Designing a minibinder against a Fic family protein

The target is a Fic family protein from Bacteroidota: MLQWLKYFLTGIAQTSEEASMTLSKILELKNNLEKQIQTGWGRRANTALILLDYLFRNPVVHIKKIEEVSGLSFKTANNLASDFEKAGILKEMTGQSRNRIFVFETYVNLFK

The starting binder: QDLKELKKYKSLAETAESLLRALDRSDDPEKIARRVFRAYRSAKDKGLSPFQVHVVVLKAAERALQ

Backbone model:
């Protein structure tokens, strides 16, 4: 039983340390992006922060979902997605004019 | 809440490392391991989540090493 307990405790220590490192990186990313939006995006900041908060829970989005989450028109939601791309937050996966899909790539990459 | 979760995982990691060291210095580590294994089995039989099982194991080991 001693070897089992040693392996189990070692596994807890390793898994917990990995989770802690990932959470620390997520918190740093979140704080940096929130500060960037709050200081640099003017009157768009509140709507952008709503979308950002959603992206930490659901890092892959379509334009329609951006409309729903932000309460914006299609045109304005497209502009917001473009702003997020220019800031390096979202990356378009499809490259198409219809069914545009965006990924919060820097966040997803924290789990690789 | 995220900061609270971060501190929780750091605490779990530190506790597990401390218990590993304490186990190496204990008089009867095999007896401790059997006591902790019974707590582990009970938690698994109750259907506790993997995280809850980790907490049960750490607390059982702490108690057995006191």

Every structure here, and every gain, loss or tie, is a computational estimate rather than a measurement.

1. The binder's first helix sets L6 against target S20 and L23, while L12 grazes target I12 and S16. On its third helix, H54 meets target F8 and I12. Are L6Y, L12F and H54F together favourable for binding? Unfavourable, by prediction, so the starting binder remains the working design. Y6 trades target L23 for S24, and the phenylalanines find no new partners. These small shifts don't explain the loss.

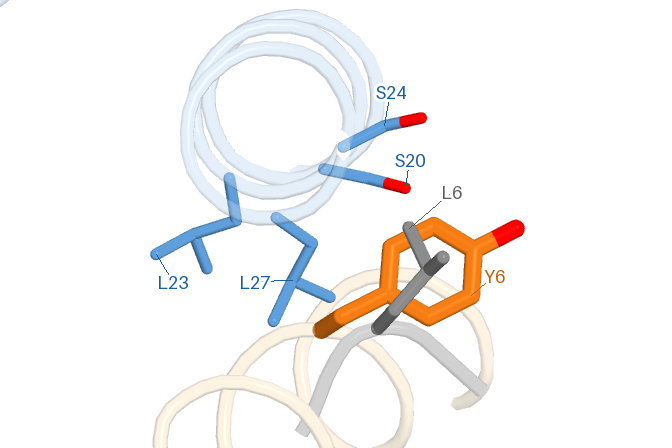
L6Y beside target S20, L23, S24 and L27, with the old side chain gray, the new one orange and the target's residues blue. Here and below, any dashes link polar atoms that lie close in one sampled model; the text follows the consensus of the predictions, so the two can differ.

2. Binder A13 rests on target S16 and E17, and P29, in the second helix, on target L2. Assume L6Y, A13V and P29N are introduced. Is binding predicted to drop? No, it stays about level, and none is kept. Y6 adds target S24, V13 and N29 keep the old partners, and binder K10 forms a salt bridge with target E17. Contacts lost by binder L20 and L23 may offset those gains.

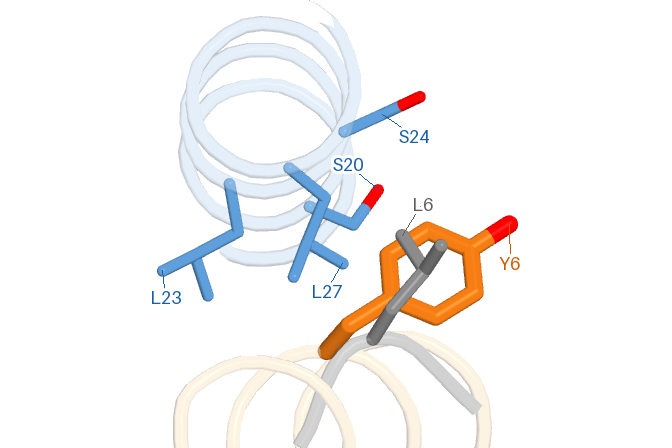
L6Y with target S20, L23, S24 and L27.

3. Binder L20 lies against target K6, L9 and T10. In the second helix, R34 touches target M1, and F37 both M1 and W4. Does a variant with L20W, R34Y and F37Y hold on more tightly? Seemingly not: its predicted grip loosens sharply, and it is discarded. No reliable bound structure emerges. Tryptophan may be too bulky for the leucine's space, though the tyrosines could contribute.

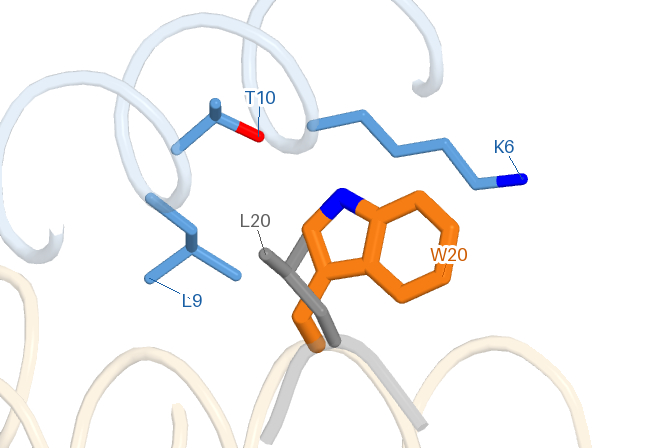
L20W with target K6, L9 and T10.

4. What are A13T and F37Y likely to do to binding, with binder A13 facing target S16 and E17, and F37 covering target M1 and W4? Likely nothing, so the working design stands. T13 swaps its packing for a hydrogen bond to the backbone of target E17, perhaps an even trade. Y37 keeps the same partners, suggesting that it was not the main trouble in step 3.

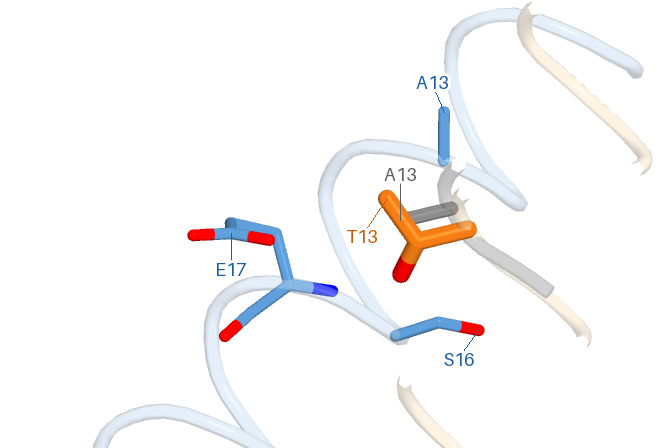
A13T with target A13, S16 and E17.

5. Binder A33 nestles against target M1 and L5, near F37 on target M1 and W4, while V53 just brushes target F8. Were the binder to carry A33G, F37H and V53F, how would it fare? Likely far worse than the working design, which stays. Its placement becomes uncertain. Glycine can destabilize a helix, histidine is more polar than phenylalanine, and F53 might crowd its neighbours.

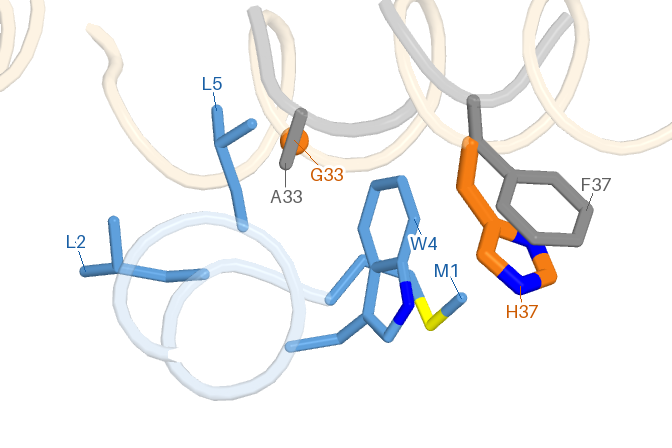
A33G and F37H with target M1, L2, W4 and L5.

6. Binder L20 spans target K6, L9 and T10, I32 skims target L5, and F37 covers target M1 and W4. Is combining L20V, I32M and F37Y favourable? It is predicted to be unfavourable and is dropped. M32 settles onto target L5, but V20 retains only target L9, and binder D24 loses its salt bridge to target K6. Valine may be too short to support this patch.

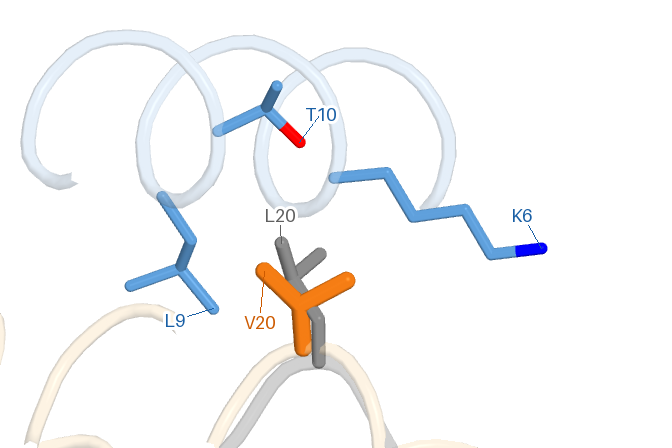
L20V with target K6, L9 and T10.

7. Binder L12 grazes target I12 and S16, A13 meets target S16 and E17, and H54 touches target F8 and I12. Assume L12F, A13V and H54F go in. Is binding predicted to drop? No, it rises, and this becomes the working design. F12 leans on target S16, V13 keeps alanine's partners, and F54 extends to target T15. Fuller nonpolar packing plausibly helps, but both phenylalanines also featured in step 1's loss, so their value seems to depend on context.

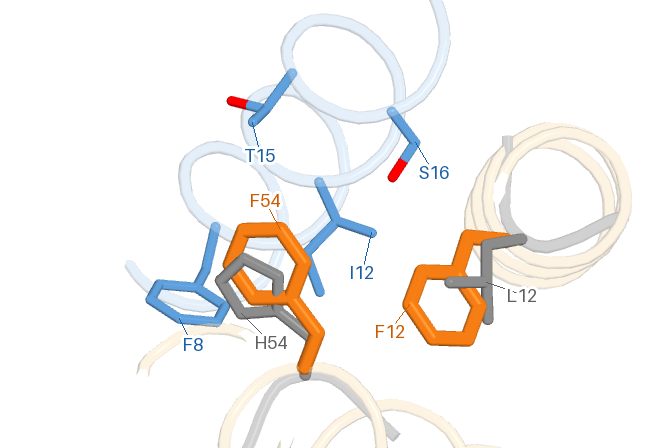
H54F and L12F with target F8, I12, T15 and S16.

8. Binder E30 packs against target M1 and L2 and hydrogen-bonds to their backbone, while R34 also touches that M1. Does the variant with E30V and R34M hold on more tightly? Seemingly not: predicted binding weakens greatly, and both are rejected. The model finds no dependable arrangement. Valine's side chain cannot accept hydrogen bonds, so an anchor at the start of the target's helix may be gone.

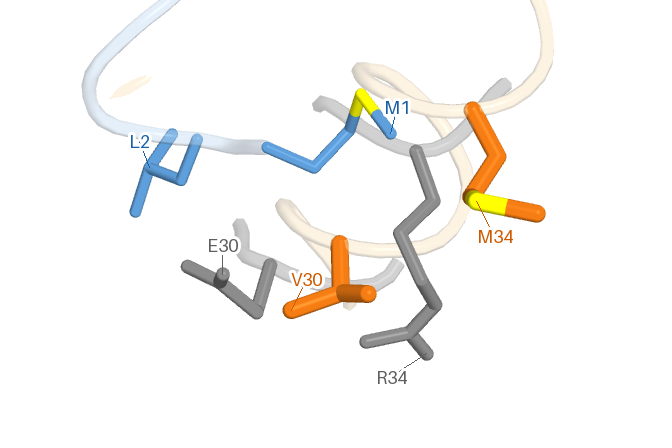
E30V and R34M with target M1 and L2.

9. Binder L20 now touches target K6 and L9, binder L23 touches target L2, L5 and K6, and F54 covers target F8, I12 and T15. What are L20I, L23A and F54L likely to do to binding? Likely diminish it severely, so none is kept. The complex can't be modelled with confidence. Shrinking two side chains and reshaping another probably leaves gaps in the hydrophobic contact surface.

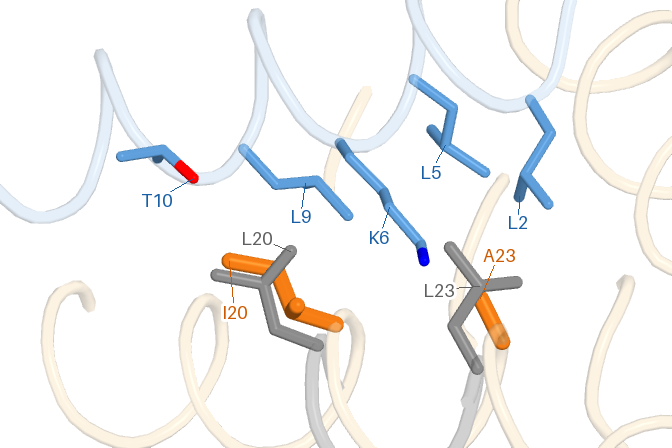
L20I and L23A with target L2, L5, K6, L9 and T10.

10. Binder L6 now meets target S20, L23 and L27, P29 touches target L2, and V55 has no lasting target contact. How would a binder carrying L6Y, P29N and V55E fare? Likely better than the working design, which it replaces. Y6 adds target S24, N29 stays on target L2, and E55 remains off the interface. Binder D2 also picks up target L23, and K10 target S20. Broader coverage may help, though L6Y and P29N brought no net gain in step 2.

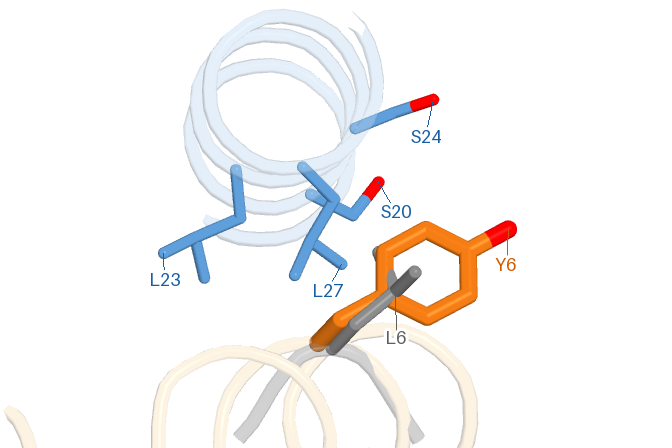
L6Y with target S20, L23, S24 and L27.

11. Binder K10 rests on target S20, L19 on target L9, and L20 on target K6 and L9. Are K10E, L19V and L20I favourable together? They are predicted to be strongly unfavourable and are set aside. E10 scarcely reaches target S20, V19 keeps target L9, and I20 loses target K6. Valine and isoleucine branch near the backbone and may suit this helix poorly, while E10 could repel target E17.

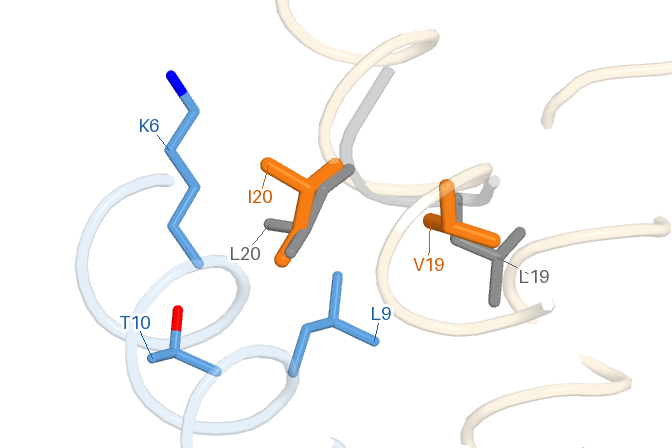
L20I and L19V with target K6, L9 and T10.

12. Binder L3 skims target L27, binder L23 sits on target L5, and Y40 lies against target W4 and F8. Assume L3I, L23F and Y40K are introduced. Is binding predicted to drop? Yes, so the working design stays. Yet I3 packs against target L27, F23 adds target L2 and L9, and K40 keeps tyrosine's partners. A charged lysine may suit those aromatic rings less well, outweighing the extra contacts.

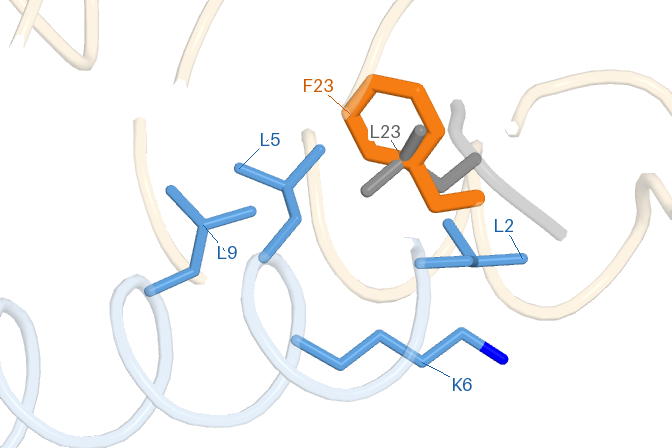
L23F with target L2, L5, K6 and L9.

13. Binder L3 brushes target L27, Y6 spans target S20, L23, S24 and L27, and K10 meets target S20. Does a variant with L3E, Y6L and K10R hold on more tightly? Seemingly not: its predicted grip is similar, and it isn't adopted. L6 gives up target S24 and L27, while E3 and R10 make only glancing contact. Tyrosine's extra reach therefore looks dispensable.

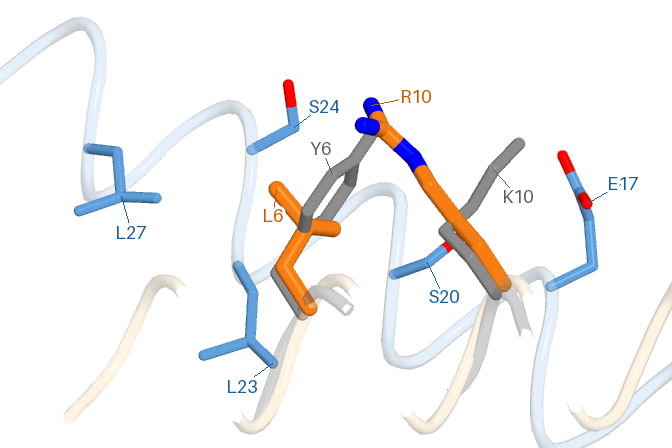
Y6L and K10R with target E17, S20, L23, S24 and L27.

14. At the binder's tip, Q1 has no consistent partner, and D2 touches target L23 and L27. What are Q1N and D2R likely to do to binding? Likely enhance it, and both join the working design. R2 keeps those leucines and hydrogen-bonds to target Y107, while binder E5 gains target L23. N1 stays unengaged, so arginine's long reach is the likelier cause, though it isn't tested alone.

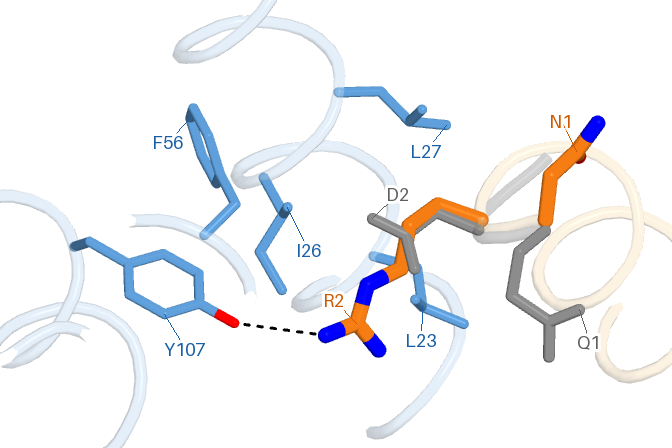
D2R and Q1N with target L23, I26, L27, F56 and Y107.

15. Binder F12 now only grazes target I12 and S16, V13 sits on target S16 and E17, and V36 on target W4 and L5. With F12Y, V13N and V36M, how would the binder fare? Likely far worse than the working design, which is retained. No trustworthy complex is predicted. Asparagine is a poor helix former, and methionine might overfill valine's space, but the cause is unresolved.

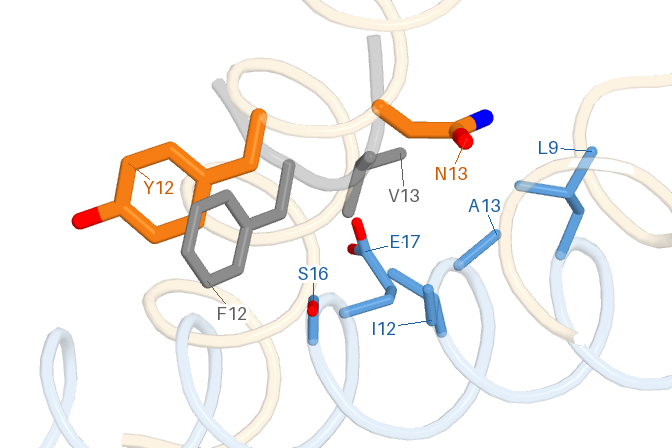
V13N and F12Y, with the variant laid onto the earlier design's pose, beside target L9, I12, A13, S16 and E17.

16. Binder R2 contacts target L23, L27 and Y107, Y9 stretches over target S16, A19, S20 and L23, and A16 fits against target I12 and A13. Are R2Y, Y9W and A16Q favourable? They are predicted to be strongly unfavourable and are not kept. Y2 still bonds to target Y107, adding packing on I26 and a hydrogen bond to F56's backbone. However, W9 shifts to target T15, S16 and A19, and both Q16 and binder V57 lose target I12. Larger side chains may disrupt the close central fit.

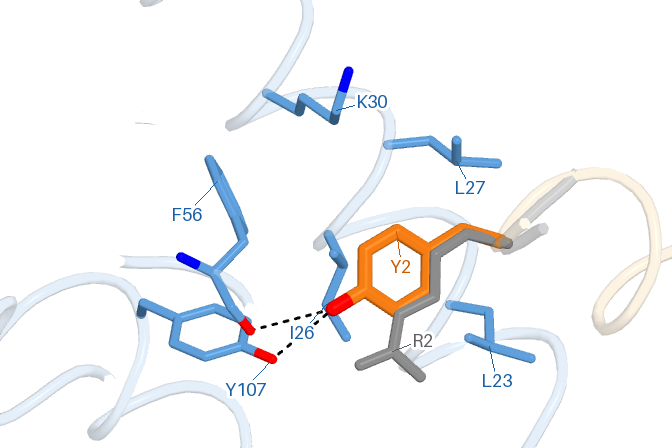
R2Y with target L23, I26, L27, K30, F56 and Y107.

The best design comes from step 14 and carries Q1N, D2R, L6Y, L12F, A13V, P29N, H54F and V55E. It is predicted to bind far better than the start, with a confidently modelled interface: NRLKEYKKYKSFVETAESLLRALDRSDDNEKIARRVFRAYRSAKDKGLSPFQVFEVVLKAAERALQ

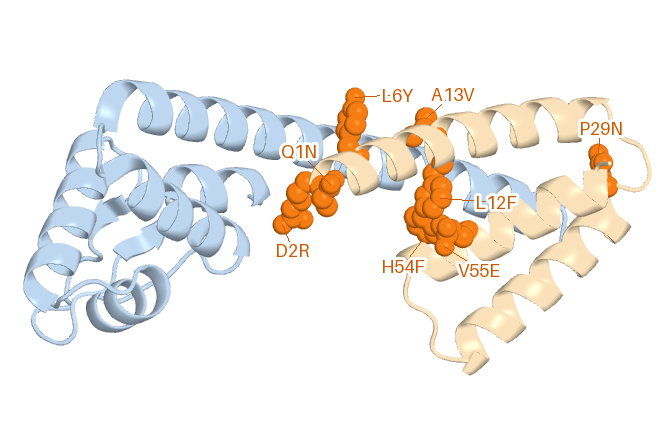
The final complex, with the target pale blue, the binder pale orange and side chains that differ from the start as orange spheres.

So what does this target want? Mutations always came in groups, so single-position lessons are inferences. The predictions favor close, mostly nonpolar packing along the target's first helix. On the binder's first helix, that means Y9, a compact V13 and A16, and leucines at 19, 20 and 23, while position 6 accepts leucine or tyrosine. On the second, A33, V36 and aromatics at 37 and 40 cover target M1, W4, L5 and F8. On the third, F54, V57 and L58 gather around target F8 and I12.

The predictions also favor polar anchors: binder E30 on the backbone of target M1 and L2, D24 paired with target K6, and R2 reaching target Y107. They argue against replacing binder L20, since every variant that does so fares worse, and suggest avoiding extra bulk at 9 and 16, smaller side chains at 23 and 33, or the loss of E30's hydrogen bonds.